The binder covers a mostly helical patch on its target, an exonuclease. Nonpolar side chains fill the middle of this surface, with acidic residues at one end, a largely polar loop at the other and strand residues along one side.

Target sequence: MIKVTKDQFYKLKFETEYIIKVNQDDTNICGKAHKVLHSLKEIESDFIAVQNLMDDNISSVYIEDYTIGQIRDLMRYIK

The starting design is a 93-residue minibinder that meets this patch with its first helix, two strands and a loop.

Starting sequence: QDEGFEPVRKVVLTGVDPEAFVRIARLLAYVLADMVRAIDPNGTADLDIYVDDNGDVAADIVVRSAKQPEIVVKGRLPKGSTRPTFDTYVPKQ

This is the structural model for those sequences.
Amino acid sequence: MIKVTKDQFYKLKFETEYIIKVNQDDTNICGKAHKVLHSLKEIESDFIAVQNLMDDNISSVYIEDYTIGQIRDLMRYIK
Amino acid sequence: QDEGFEPVRKVVLTGVDPEAFVRIARLLAYVLADMVRAIDPNGTADLDIYVDDNGDVAADIVVRSAKQPEIVVKGRLPKGSTRPTFDTYVPKQ
């Protein structure tokens, strides 16, 4: 699991959305990017839930190894 | 039994299936461990997830440190529900 800031997390989410937008003609890249985006949306939802549970503003977002693996797989295709 | 502990907080979430409940409980344990280790590097947050005899999913987190009172968080998702509860307990004064 990797700890990142909220700004870094939302930058990653935006970049993933951008990859989908600019690679619409490549189903392999889009398929991998959509898997990453789905995982980032789950992380965002889970993070919001944990902030509610703690009644506190948490400054960091935690990205699980499964999602890191999906990101690495995507990055191999867009190099 | 948890004699000497009192409930201090209850939170109910909505729209949470069993898979999301497990993810949220794991994330909560990581966040609690990170927070307690900022005060006490030897602090821990230990998570136990299980399914009871009724099919309900349980997630128990115990936060231990030499520098602050023990905190217990008990998450429960009833079978067929999407509304888990999380109850926080601290030692009585």

All structures and binding outcomes described here are computed predictions, not measurements. Each candidate is made from the running best, initially the starting design, and compared with it. Edits are always to the binder.

## Candidate 1: R9→M

Binder R9, on the first strand, hydrogen-bonds to the backbone of target N52 and L53 and rests against D55. With methionine here, the candidate is far inferior by the score. It has no reliable predicted placement, so its contacts cannot be read. Methionine cannot donate side-chain hydrogen bonds, which may matter.

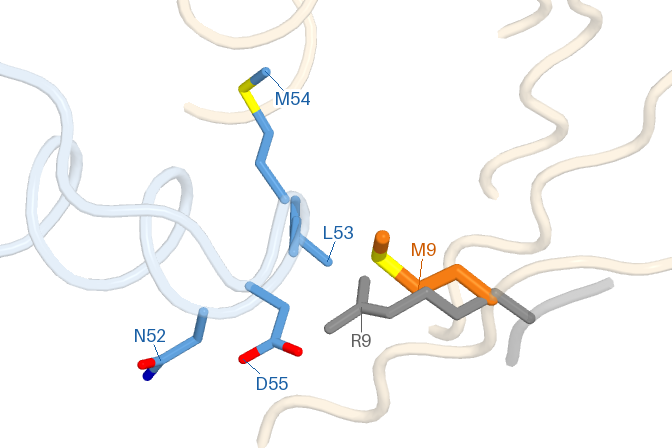
R9→M overlaid on the earlier pose near target N52, L53, M54 and D55, with the old side chain gray, the new one orange and target residues blue. Here and below, any dashes link polar atoms that lie close in one sampled model; only those that persist from model to model count as bonds in the text.

## Candidate 2: R9→Y

Tyrosine replaces the same arginine, with its bonds to the target backbone. The result is inferior by the score, though less so than methionine. The ring only brushes target N52 through D55, and binder V31 loses target V50. Tyrosine's polar tip may make it a partial substitute.

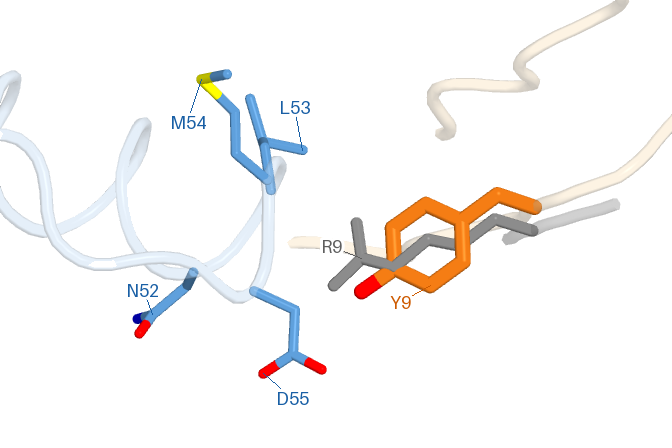
R9→Y beside target N52, L53, M54 and D55.

## Candidate 3: Y30→L

Binder Y30, on the first helix, lies against target M1. Leucine proves superior by the score, and this candidate becomes the running best. L30 touches both M1 and Y62 of the target, although binder R9 eases off target D55 and binder V31 off target V50. The smaller side chain may fit this edge more comfortably.

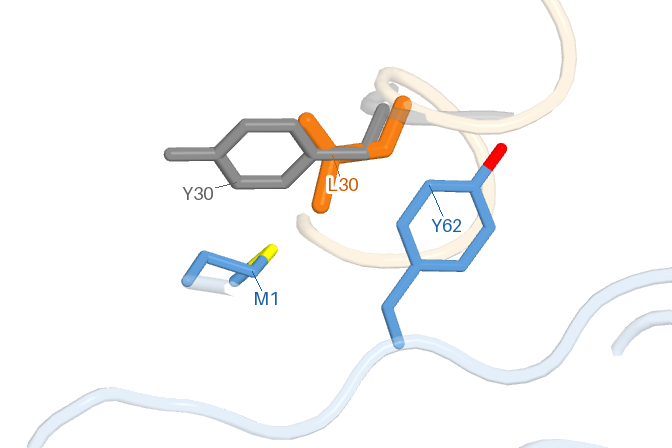
Y30→L with target M1 and Y62.

## Candidate 4: R23→H

On the first helix, binder R23 lies against target E42 and D46 and forms salt bridges with both. By the score, the histidine variant is far inferior. The prediction settles on no dependable pose. Histidine is shorter and mostly uncharged at neutral pH, so it probably cannot bridge the two carboxylates.

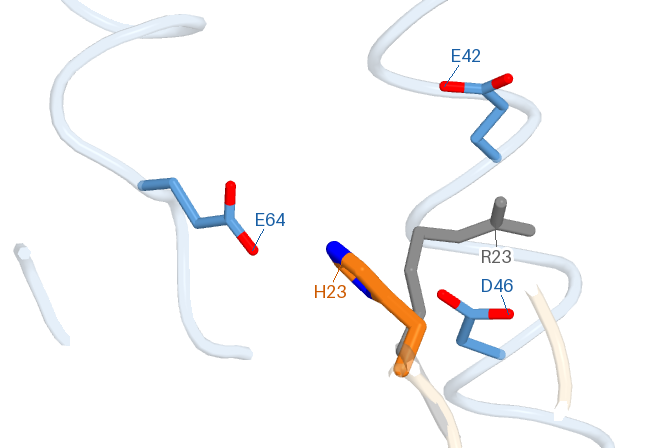
R23→H near target E42, D46 and E64.

## Candidate 5: R9→L

In the running best, binder R9 only grazes target L53 and M54. Changing it to leucine gives a candidate far inferior by the score. L9 retains just a glancing contact with target L53. So small a change in contacts does not explain so large a drop.

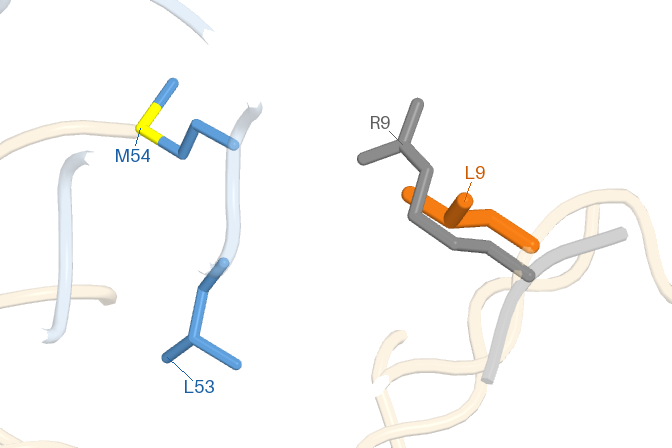
R9→L next to target L53 and M54.

## Candidate 6: L32→Y

Binder L32, on the first helix, scarcely reaches target M54. The tyrosine version is superior by the score and is carried forward along with L30. Y32 sits against target M54, while binder L28 gains target L53 and binder V31 regains target V50. The larger ring plausibly fills space beside the methionine that leucine leaves open.

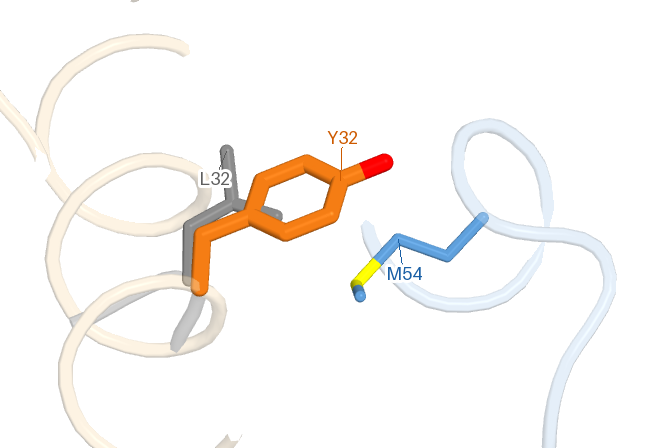
L32→Y beside target M54.

## Candidate 7: E3→P and M35→R

Binder E3 lies in a loop with no lasting target contact, and binder M35, on the first helix, touches target M54. Together the edits are superior by the score, and both enter the running best.

R35 keeps the M54 contact and adds a salt bridge to target D56 and a hydrogen bond to the backbone of target N57. P3 makes no steady contact, and binder V31 again loses target V50. Arginine suits this boundary, with a nonpolar stem for the methionine and a charged tip for the loop. It is the likelier contributor, but neither edit is tested alone.

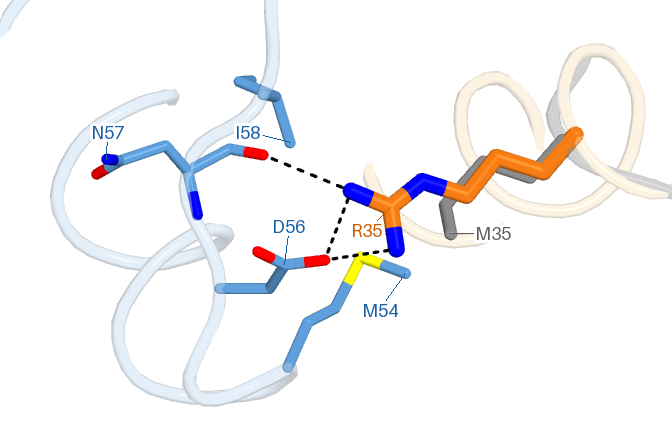
M35→R with target M54, D56, N57 and I58.

## Candidate 8: R23→M

Methionine takes the place of binder R23, the partner of target E42 and D46. This candidate is far inferior by the score. M23 touches target E64 instead, and binder D34 no longer rests on target Y62, though binder L30 does. Methionine keeps much of arginine's length, which suggests that reach without charge is not enough.

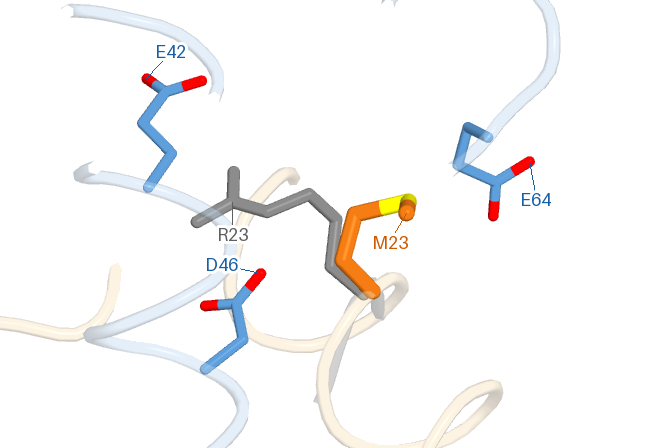
R23→M among target E42, D46 and E64.

## Candidate 9: R9→L and V11→P

Both edits fall on the binder's first strand, where R9 skims target L53, M54 and D55, and V11 presses on L53. The pair comes out far inferior by the score. Neither new residue holds a target contact, although binder L13 gains target A49. Proline lacks a backbone NH and may disturb the strand, but R9→L is already costly alone, so proline's share is unknown.

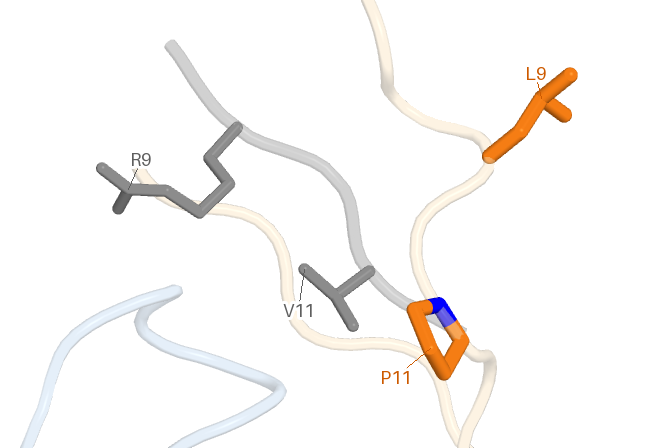
R9→L and V11→P, with the old binder overlaid on the new pose and no target residue close enough to draw.

## Candidate 10: L13→A and R23→V

Binder L13 reaches target L53 from a loop, while binder R23 pairs with target E42 and D46. Shortening both leaves the design far inferior by the score. A13 has no steady contact, and V23 touches target D46 without a salt bridge. Either loss could account for the drop, and their effects cannot be separated here.

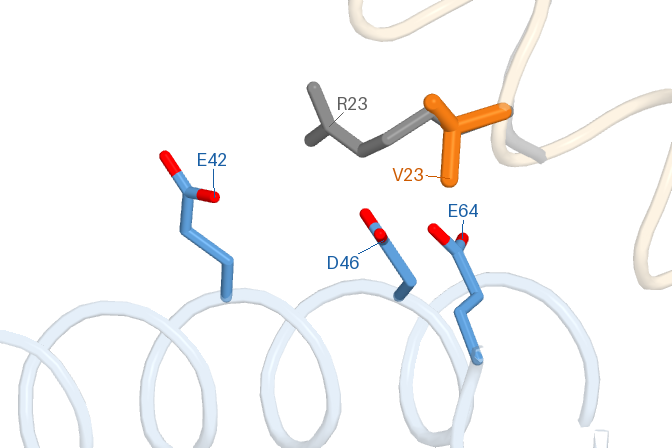
R23→V near target E42, D46 and E64.

## Candidate 11: R23→A

This edit cuts binder R23, which bridges target E42 and D46, back to a methyl group. Alanine is inferior by the score. It hardly reaches target D46, and both salt bridges are gone. The penalty is milder than with histidine or methionine, perhaps because alanine removes the charge without setting uncharged bulk against the acids.

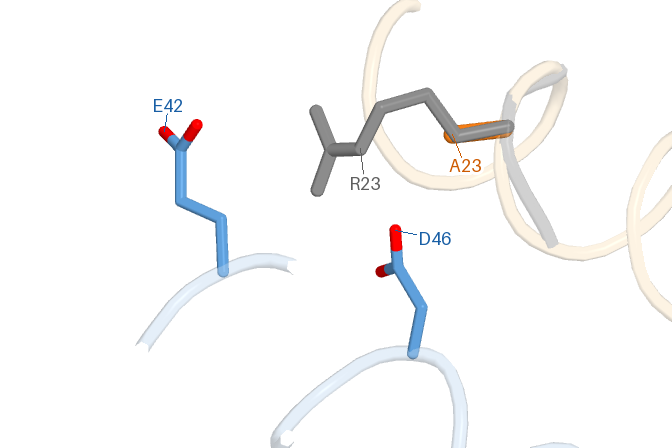
R23→A with target E42 and D46.

## Candidate 12: L28→I

From the first helix, binder L28 contacts target V50, L53 and M54 at the nonpolar center. Its isomer isoleucine is inferior by the score. I28 keeps V50 and L53 but misses M54. Binder L13 also loses target L53, and binder I24 loses target A49. Branching closer to the backbone probably alters the fit enough to loosen neighboring contacts.

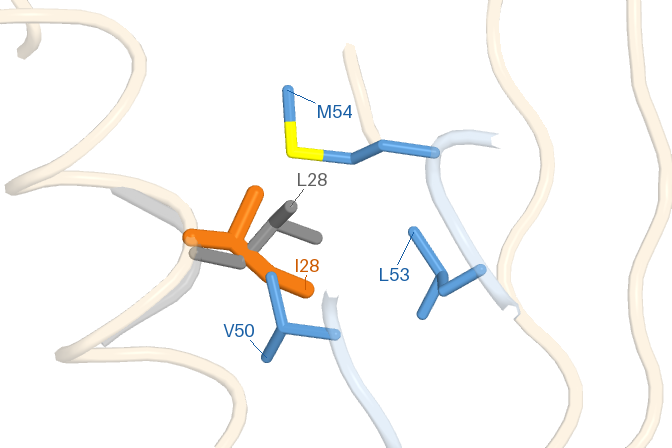
L28→I against target V50, L53 and M54.

## Candidate 13: L30→Y

Binder L30 now touches only target M1, and this edit restores the starting tyrosine. By the score the reversal is inferior, in agreement with candidate 3. Y30 still meets target M1, while binder R9 gains target D55 and binder V31 gains target V50 and Y62. The contacts do not explain the preference for leucine, and more of them need not mean stronger predicted binding.

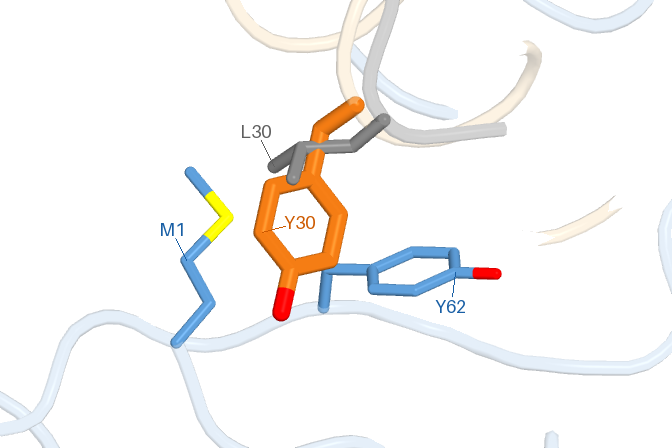
L30→Y beside target M1 and Y62.

## Candidate 14: R23→Y

Tyrosine stands in for binder R23 and its salt bridges to target E42 and D46. The outcome is far inferior by the score. Y23 lies against target D46 and E64, and binder D34 stops resting on target Y62. A bulky neutral ring, even with a hydroxyl, seems a poor match for this acidic cluster.

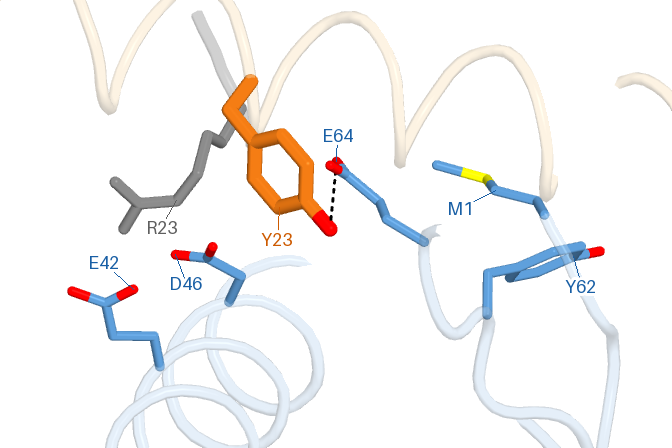
R23→Y with target M1, E42, D46, Y62 and E64.

## Candidate 15: R9→I

Binder R9, in light contact with target L53, M54 and D55, becomes isoleucine. The candidate is far inferior by the score. I9 makes no lasting target contact. Isoleucine generally suits strands, yet it fares like methionine and leucine here. A long side chain with a polar end may be preferred, although arginine's faint contacts leave the cause uncertain.

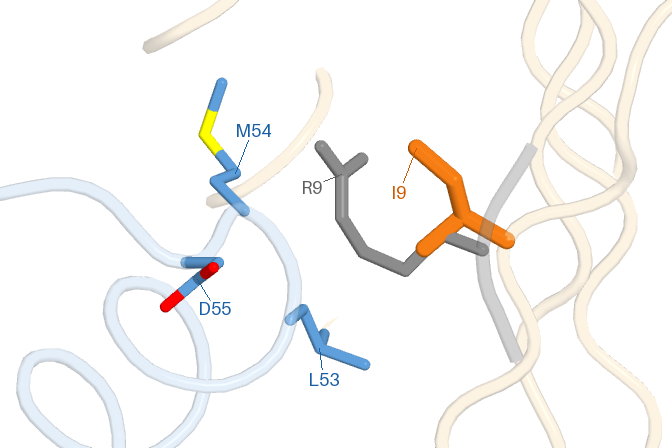
R9→I near target L53, M54 and D55.

## Candidate 16: L27→W and R35→H

On the first helix, binder L27 nestles against target D46, F47, V50 and Y62, and binder R35 engages target M54, D56 and N57. This double edit is far inferior by the score.

W27 keeps leucine's partners and adds target I43 and V61, but binder L28 loses target V50 and binder D34 no longer lies against target Y62. H35 only brushes target M54 and D56, without the salt bridge or hydrogen bond. Crowding by tryptophan, the lost polar bonds, or both may be responsible.

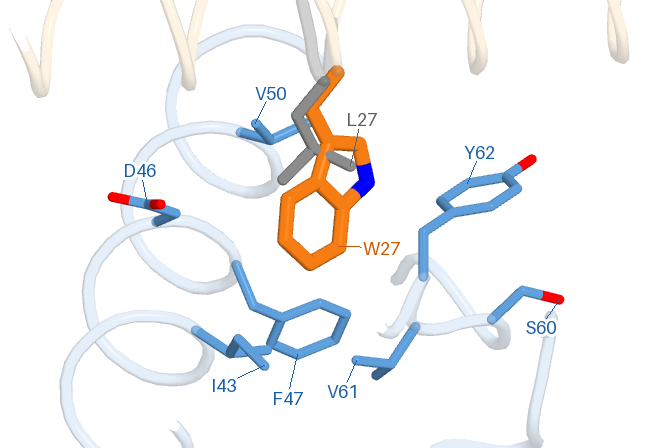
L27→W among target I43, D46, F47, V50, S60, V61 and Y62.

## Candidate 17: L13→W

Binder L13, the loop residue resting on target L53, is enlarged to tryptophan. The larger residue is inferior by the score. W13 keeps L53 and adds target A49, so the contacts offer no clear explanation. The bulky ring may be harder for the loop to accommodate.

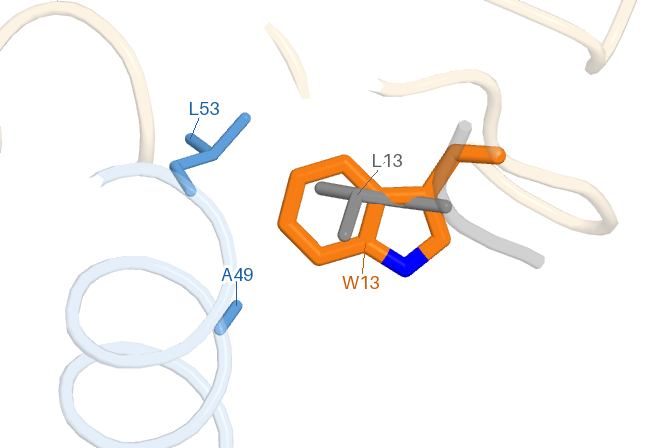
L13→W beside target A49 and L53.

## Candidate 18: R23→F and R35→K

Two binder arginines change: R23, paired with target E42 and D46, and R35, which meets target M54, D56 and N57. By the score, the combination is far inferior. F23 touches only target E64. K35 keeps the M54 contact and the D56 salt bridge but loses the bond to N57. Given the other edits at position 23, phenylalanine is the likelier cause, though lysine's effect is not isolated.

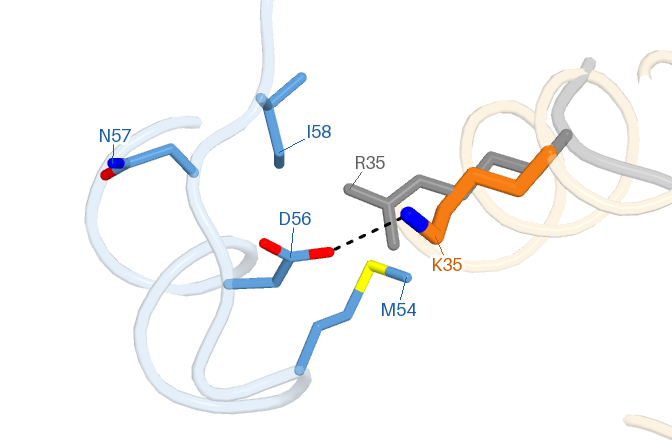
R35→K with target M54, D56, N57 and I58.

## The overall best and what the target wants

Candidate 7 is the overall best, far superior to the starting design by the score and with a confidently predicted interface. It carries E3→P, Y30→L, L32→Y and M35→R.

Final sequence: QDPGFEPVRKVVLTGVDPEAFVRIARLLALVYADRVRAIDPNGTADLDIYVDDNGDVAADIVVRSAKQPEIVVKGRLPKGSTRPTFDTYVPKQ

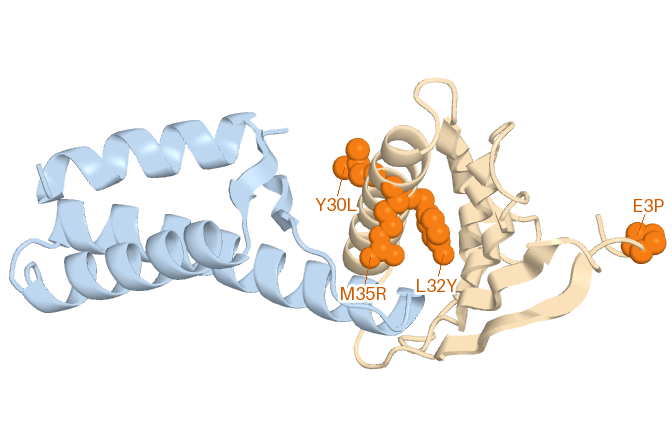
The final complex, with the target pale blue, the binder pale orange and side chains that differ from the start as orange spheres.

The predictions favor a helix with a nonpolar middle and a positive charge toward each end. In the middle, binder L27 and L28 cover target F47, V50, L53 and M54. Tyrosine is preferred to leucine at binder position 32, beside target M54, and leucine to tyrosine at position 30, beside target M1. Binder V11, L13 and F86 gather around target L53.

At the ends, binder R23 pairs with target E42 and D46, and binder R35 with target D56, although the evidence for R35 comes only from paired edits. Arginine is also favored at binder position 9 despite its faint final contacts. Binder D34 bonds to target K3 and Y62, but like binder I24, V31 and F86 it is never varied, so its role rests on modelled contacts alone.

The predictions disfavor neutral residues at binder position 23, especially bulky ones, as well as nonpolar replacements at 9, isoleucine at 28 and tryptophan at 13. Proline at 11, alanine at 13, tryptophan at 27 and histidine at 35 are suspect, but each appears only alongside another edit.